Designing a nanobody against a biotin carboxyl carrier protein

The target was the biotin carboxyl carrier protein subunit of acetyl-CoA carboxylase from Bacteroidota, possibly a single domain of it.

Target sequence: MDQLIKAMGYADKKIQAFKELKAPMPGLILEIQVSEGQDIEEGDTLLILEAMKMENVIKAPGSGKVKRILLEKGAKVDKNEVIIEMA

Starting nanobody, numbered sequentially like the target: DVQLVESGGGLVQAGGSLRVSCAASGRTSDIKLTGWFRQAPGKEREFVAAITSDGLIEYYADSVKGRFTISRDSAKNTVYLQMNSLKPEDTAVYYCAAIVTPIPDDFNEPELYNYWGQGTQVTVSS

This is the structural model for those sequences.
């Protein structure tokens, strides 16, 4: 019980069931590895973003179901742009 | 203060695999990003990979993508670099480094890392 409440005290930093996946930096979406309606678990790879000389592999912060995927492979994103919504 | 200790380096044949580890101690809750750099003889230290302290974002240099995987065991305050399909050009001293400030946009620059380990030698023979 109380670890979730304490984690929610930290959740301004990290965790409850997450509602959105936002781009951590500007870049190009190379892959989206999940589909609308898919159940995911913490640590699952959601997408790969290319930025400068780096491949950015972005993982799920918690479990849940993908509601919508707002952008597609090949799209350019800005920092903090929402890419995936969770149910 | 944060202390970082690398281990797991060694000699491996081309095409082989090796895992190096970076154990963190001290004020480990201050760490925002843990990265791996490498330095080959006569070359500048170059970015290899990094992982955020929450484990949710992994970063890879183009030269190692698809071959190297960074991971974190938060219970052990340890970051791993699994190196597969090794090539002779991967031969280098591998350094673990940590950022304890908000992560800057250019974290591929070694000057922006607050703490460094001693390095571990990885040698890939043909």
């Amino acid at each position: 019980m109380d670890q979730l409440i304490k984690a929610m005290g930290y959740a301004d930093k990290k965790i409850q069931a997450f509602k959105e996946l936002k781009a951590p930096m500007p870049g190009l979406i190379l892959e989206i590895q999940v589909s609308e309606g898919q159940d995911i678990e913490e640590g699952d790879t959601l997408l790969i973003l290319e930025a400068m000389k780096m491949e950015n592999v972005i993982k799920a912060p918690g479990s849940g179901k993908v509601k919508r995927i707002l952008l597609e492979k090949g799209a350019k994103v800005d920092k903090n742009e929402v890419i995936i919504e969770m149910a | 203060d944060v202390q970082l200790v690398e281990s797991g380096g060694g000699l491996v044949q081309a095409g082989g695999s090796l895992r190096v580890s970076c154990a963190a101690s001290g004020r480990t809750s201050d760490i925002k990003l843990t990265g791996w750099f490498r330095q080959a003889p006569g070359k500048e230290r170059e970015f290899v990979a990094a992982i955020t302290s929450d484990g949710l974002i992994e970063y890879y240099a183009d030269s190692v993508k698809g071959r190297f995987t960074i991971s974190r065991d938060s219970a052990k305050n340890t970051v791993y670099l699994q190196m597969n399909s090794l090539k002779p050009e991967d031969t280098a001293v591998y350094y673990c480094a940590a950022i304890v400030t908000p992560i800057p946009d250019d974290f591929n620059e070694p000057e922006l890392y607050n703490y460094w380990g001693q390095g571990t030698q990885v040698t890939v023979s043909s």

Every structure and binding outcome here came from computation rather than experiment.

Trial 1. Status of Ser29Asp: predicted affinity was about that of the starting design, which remained the baseline. Neither side chain at this CDR1 position made lasting contact with the target, so the added negative charge had no evident partner.

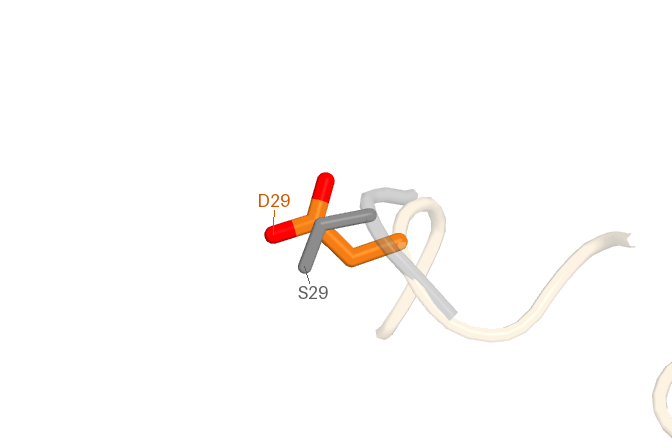
Ser29Asp, with the old side chain gray and the new orange; target residues, blue in these close-ups, are too distant to appear. Here and below, any dashes link polar atoms that lie close in one sampled model; the text goes by what most predictions agree on, which may be fewer bonds.

Trial 2. Under Lys32Asn, the modelled interface became neither stronger nor weaker. This CDR1 residue stayed clear of the target with or without its positive charge. Binder Ile57 picked up a contact with target Ile58, to no apparent benefit, and the baseline stood.

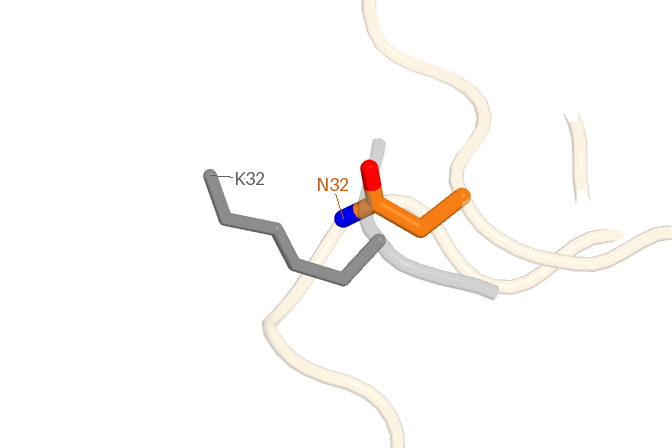
Lys32Asn, with no target residue near enough to draw.

Trial 3. Predicted affinity after Glu58Thr was greatly reduced. In the baseline, this CDR2 glutamate hydrogen-bonded backbone to backbone with target Val57, while its side chain lay along target Lys59 and formed a salt bridge with it. The variant could not be placed reliably on the target. Threonine is short, branched and neutral, so it probably supplied neither the reach nor the charge that suited the lysine.

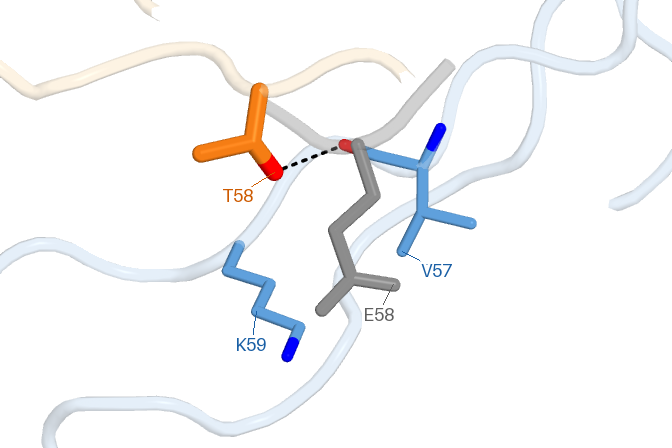
Glu58Thr beside target Val57 and Lys59.

Trial 4. Status of Glu58Ser with Asp105Thr: computed affinity fell far below the baseline. No dependable binding arrangement emerged. Serine again removed the charge facing target Lys59, whereas Asp105 in CDR3 had only grazed target Lys79. Given trial 3, losing the glutamate was the likelier cause, although the two substitutions were not separated.

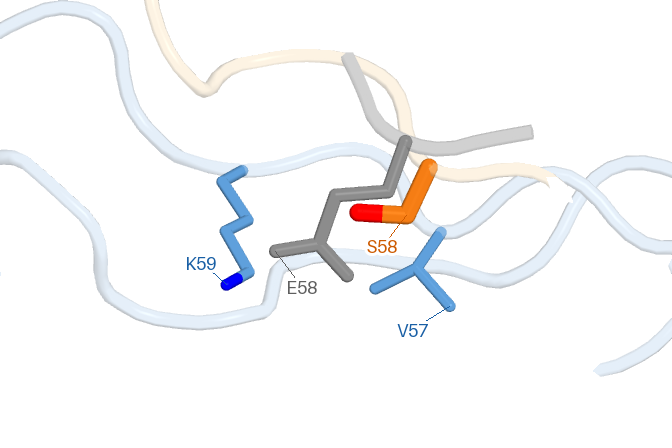
Glu58Ser near target Val57 and Lys59.

Trial 5. Under Leu56Asp, the predicted interface became much weaker. The CDR2 leucine had rested against target Lys59 and Pro61 and shared a backbone hydrogen bond with that lysine. With aspartate, the docking was uncertain. An acid beside a lysine might look attractive, but this site apparently needed a nonpolar surface against the proline ring and the lysine's carbon chain.

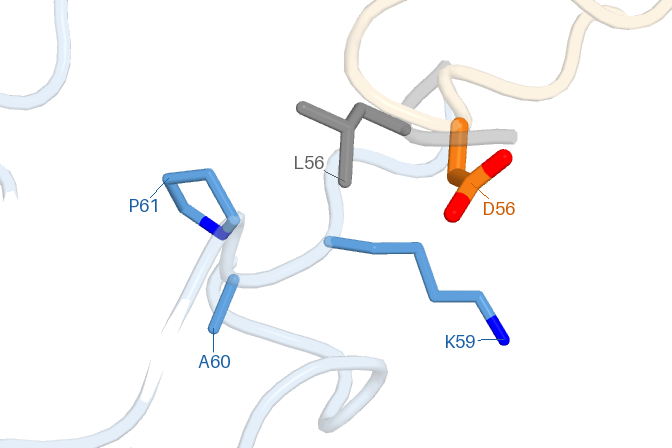
Leu56Asp, overlaid on the earlier design's pose, with target Lys59, Ala60 and Pro61.

Trial 6. Computed affinity after Phe107Trp was reduced. The CDR3 phenylalanine had leaned on target Met54, and the tryptophan variant found no trustworthy position on the target. Both residues are aromatic, which suggested that the larger indole was too bulky for the space beside the methionine.

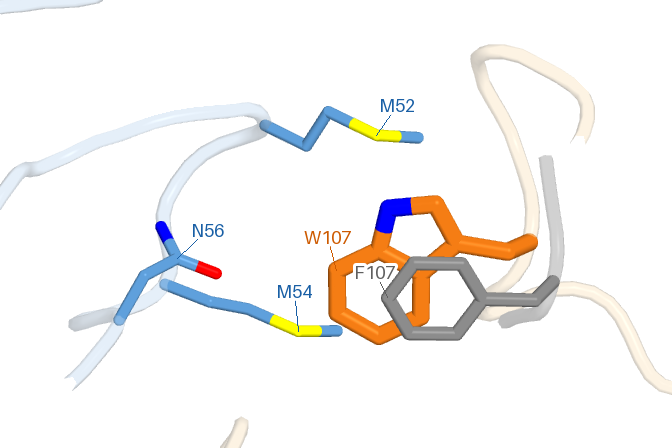
Phe107Trp with target Met52, Met54 and Asn56.

Trial 7. Status of Leu56Phe, Glu58Trp and Phe107Met together: predicted affinity dropped sharply from the baseline. The original residues had touched target Lys59 and Pro61, Val57 and Lys59, and Met54, respectively, and the variant's placement was unresolved. Losing the salt bridge or crowding CDR2 with two rings could have been responsible, but no single substitution could be blamed.

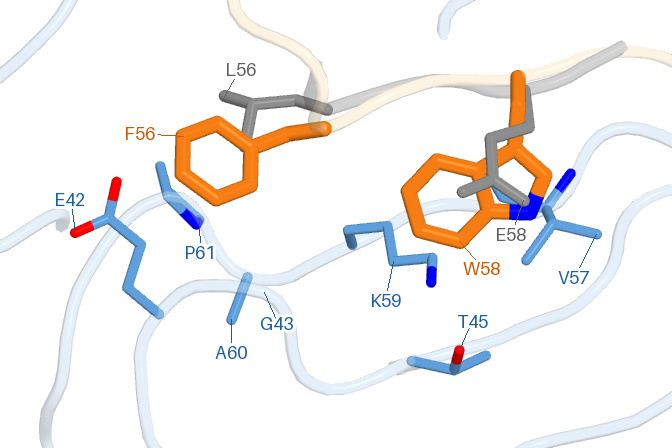
Glu58Trp and Leu56Phe, overlaid on the earlier design's pose, with target residues including Val57, Lys59 and Pro61.

Trial 8. Under Gly55Leu, the modelled interface became weaker. This CDR2 glycine had only brushed target Lys59, and the leucine variant gave no reliable complex, so contacts explained little. Glycine permits backbone angles that leucine disfavors, and the substitution may have distorted the turn leading into binder Leu56 and Glu58.

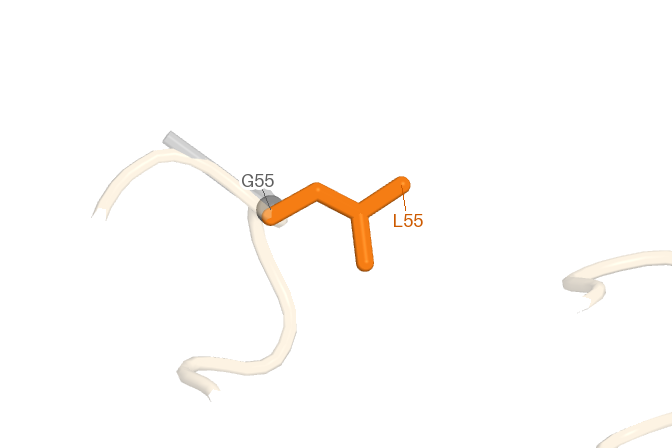
Gly55Leu, with no target residue within drawing range.

Trial 9. Predicted affinity after Ser53Ala with Phe107Val was improved. Binder position 53, in CDR2, made no persistent target contact in either form. Valine kept the contact with target Met54, while binder Asp106 now reached target Met52 and binder Ile57 reached target Ile58. A smaller residue at 107 may have let CDR3 settle closer, consistent with the tryptophan result, though neither substitution was tested alone. Both entered the new baseline.

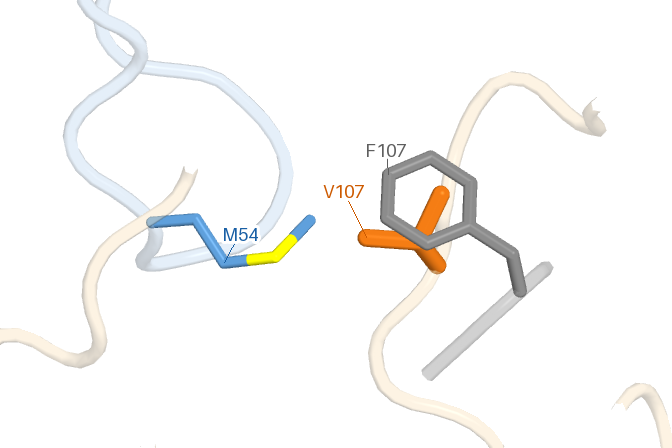
Phe107Val beside target Met54.

Trial 10. Status of Asp106Tyr: predicted affinity rose far above the baseline. Both residues touched target Met52, but an aromatic ring offers a methionine a broad, polarizable face, where a carboxylate is a poor partner. That match probably drove the gain. Other binder residues also engaged: Asp105 met target Pro26, Asn108 hydrogen-bonded to the backbone of target Met52, and framework Asp62 touched target Lys53. Tyr106 was carried forward.

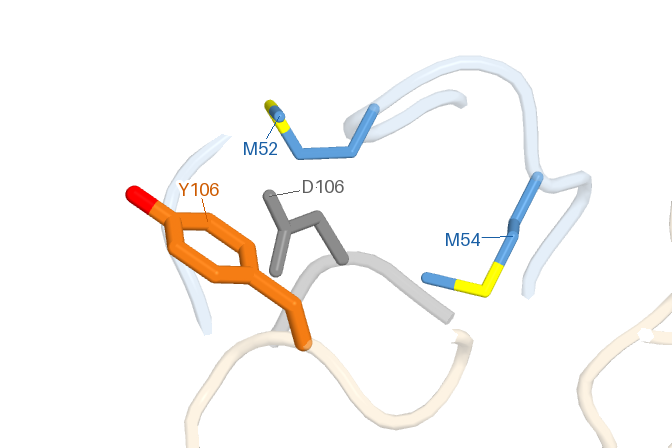
Asp106Tyr with target Met52 and Met54.

Trial 11. Under Glu58Asp, Tyr106Ile and Asn108Phe, the computed interface became far weaker. Asp58 kept the backbone bond to target Val57 and the salt bridge to target Lys59, but no longer lay along the lysine. Ile106 still touched target Met52, while Phe108 contacted target Met52 and Met54 without asparagine's hydrogen bond. Binder Gly55 gained a hydrogen bond to target Lys59, yet binder Ile57 and Asp105 left target Met25, and Asp105 also left Pro26. The cause was not isolated, but a salt bridge and generally hydrophobic side chains were evidently not enough.

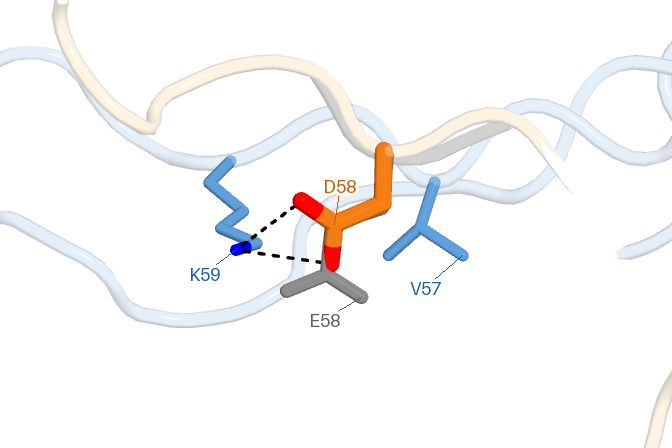
Glu58Asp with target Val57 and Lys59.

Trial 12. Modelled affinity after Thr101Gly was essentially unchanged. Neither residue at this CDR3 position held on to the target, and the loop seemed to tolerate losing the side chain. The baseline kept threonine.

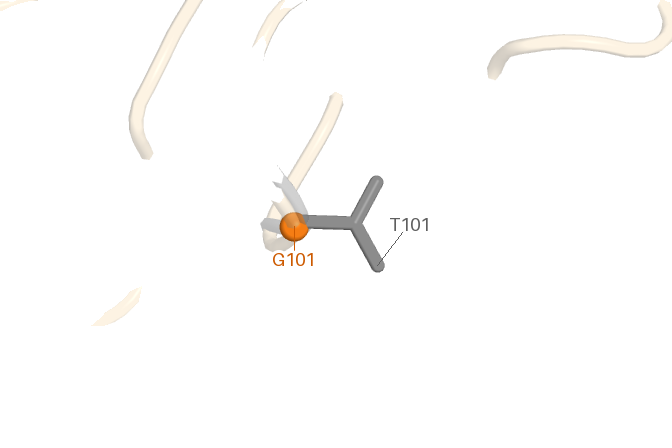
Thr101Gly, too far from the target for any of its residues to be shown.

Trial 13. Status of Ile57Gln, Tyr106Phe and Asn108Ser: predicted affinity diminished against the baseline. Gln57 in CDR2 stayed against target Pro24 and hydrogen-bonded to target Asn56, but gave up isoleucine's contacts with target Met25 and Ile58. Ser108 lost the bond to the target's Met52 backbone and scarcely reached Met54. Binder Tyr59 and Asp105 slipped off target Met25 and Pro26, respectively. Phe106 spread across target Met25, Ala51, Met52 and Met54, so the substitutions at 57 and 108 were the more plausible culprits.

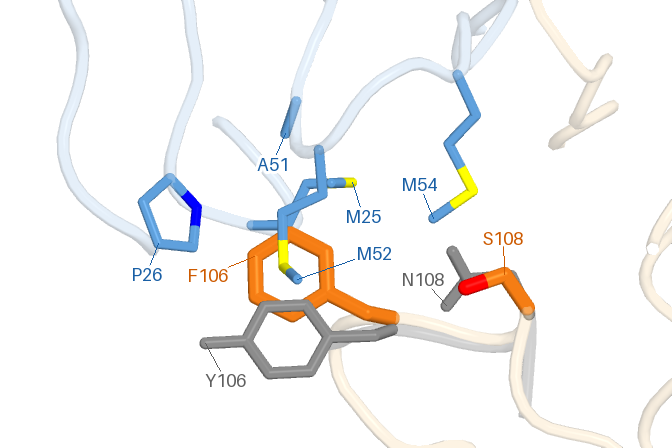
Tyr106Phe and Asn108Ser with target Met25, Pro26, Ala51, Met52 and Met54.

Trial 14. Under Ala53Ser, Val107Pro and Leu112Asp, the predicted interface became neither stronger nor weaker. Binder positions 53 and 112 remained off the target. Pro107 sat against target Met54, which valine by now only skimmed, and binder Tyr106 gained contact with target Met25 and a hydrogen bond to the backbone of target Pro26. Meanwhile, binder Ile57 left target Met25, binder Tyr59 left target Met54, and binder Asn108 lost its bond to target Met52. Gains and losses may have cancelled, and the baseline stood.

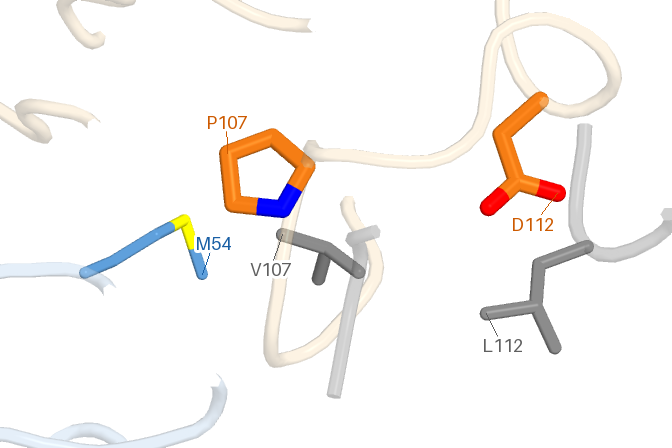
Val107Pro and Leu112Asp, with target Met54.

Trial 15. Computed affinity after Thr101Gly, Val107Pro and Tyr113Phe was improved. CDR3 positions 101 and 113 stayed away from the target, and proline, like valine, only grazed target Met54. Binder Tyr106, Tyr59 and Asn108 gained and lost the same contacts as in trial 14, but this time binder Ile57 kept its hold on target Met25. Proline may have stiffened the loop and positioned Tyr106. However, it had brought no net gain in trial 14, nor had Gly101 alone, so the credit belonged to the combination. All three entered the baseline.

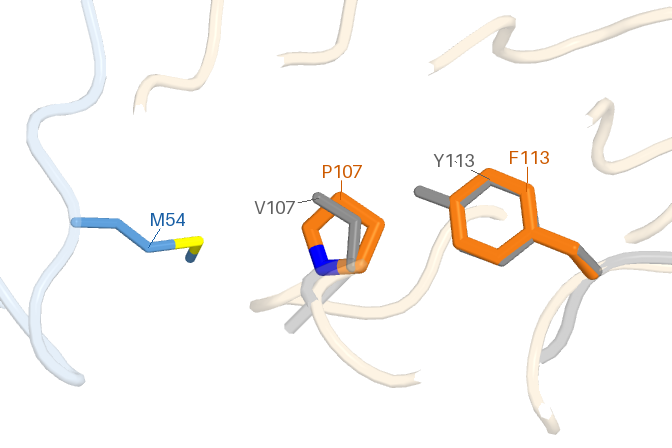
Val107Pro and Tyr113Phe with target Met54, the old binder overlaid on the new pose.

Trial 16. Status of Tyr106Phe with Asn114Asp: predicted affinity stayed about level with the baseline, which was retained. Phenylalanine lost the hydrogen bond to target Pro26 but still touched that residue, along with target Met25, Ala51, Met52 and Met54. Binder position 114, in CDR3, made no stable contact either way. The ring at 106 therefore seemed to matter more than its hydroxyl, supporting the reading of trial 13.

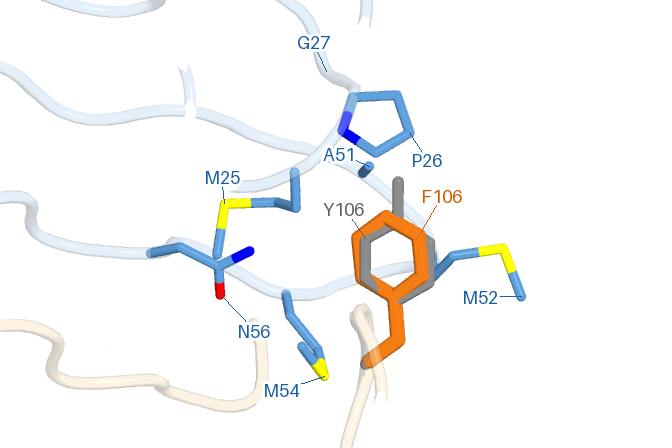
Tyr106Phe among target residues including Met25, Pro26, Ala51, Met52 and Met54.

Trial 17. Under Ala53Ser, Tyr106Pro and Glu109Arg, the modelled interface became much weaker. Binder positions 53 and 109 were out of contact before and after. Pro106 kept target Met52 and Met54 but lost Met25, Ala51 and the bond to Pro26. In the binder's framework, Asp62 lost a backbone bond to target Lys53 and Lys65 a salt bridge to target Glu55, while binder Asp105 left target Met25. Removing the aromatic ring was the likeliest explanation, though the charge reversal could have contributed.

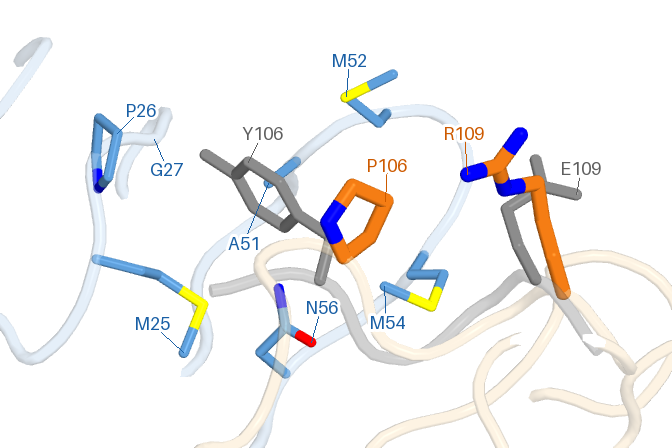
Tyr106Pro and Glu109Arg, with target residues including Met25, Pro26, Met52 and Met54.

Trial 18. Predicted affinity after Asp105Tyr, Tyr106Ser and Pro107Met was greatly reduced. Asp105 had lain against target Met25 and Pro26 and formed a salt bridge with target Lys79; tyrosine offered only a hydrogen bond to that lysine. Ser106 hardly reached target Met52, and binder Ile57 lost target Met25. Met107 did settle against target Met54, but neither that contact nor a ring one position earlier appeared to replace the one at 106.

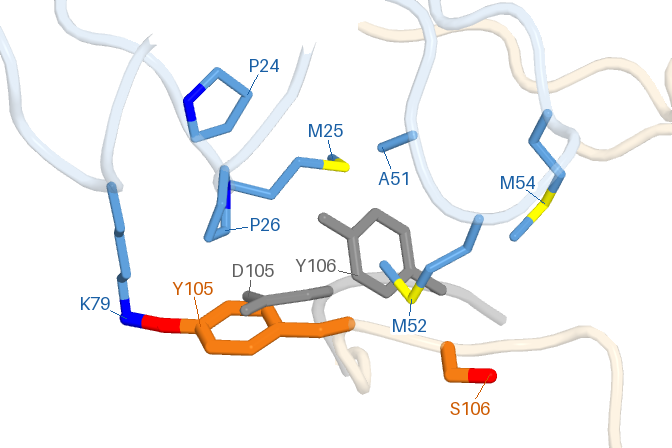
Tyr106Ser and Asp105Tyr, with target residues including Met25, Pro26, Met52 and Lys79.

The best design overall came from trial 15. It carried Ser53Ala, Thr101Gly, Asp106Tyr, Phe107Pro and Tyr113Phe, had a confidently modelled interface, and was predicted to bind far better than the start.

Final sequence: DVQLVESGGGLVQAGGSLRVSCAASGRTSDIKLTGWFRQAPGKEREFVAAITADGLIEYYADSVKGRFTISRDSAKNTVYLQMNSLKPEDTAVYYCAAIVGPIPDYPNEPELFNYWGQGTQVTVSS

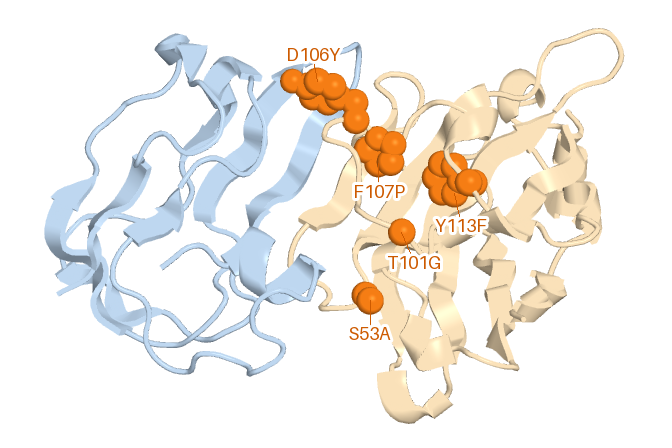
The final complex, with the target pale blue, the binder pale orange and side chains that differ from the start as orange spheres.

The predictions favored a binder that paired its backbone with a target strand, through Leu56, Glu58 and Tyr60 opposite target Lys59, Val57 and Glu55. Along this stretch they preferred a nonpolar residue at 56 against target Pro61, a long acidic one at 58 for target Lys59, and glycine at 55. Less certainly, they favored a hydrophobic residue at 57 against target Pro24, Met25 and Ile58. Binder Phe47, Tyr59, Asp62 and Lys65 also made contacts but were never varied.

In CDR3, the predictions favored tyrosine or phenylalanine at 106 for the target's patch of Met25, Met52 and Met54, with compact valine or proline at 107. Asp105, facing target Lys79, and Asn108, beside target Met54, seemed worth keeping, though neither was tested alone. The changes to avoid were leucine at 55, aspartate at 56, tryptophan at 107, loss of the glutamate at 58 and loss of the aromatic ring at 106.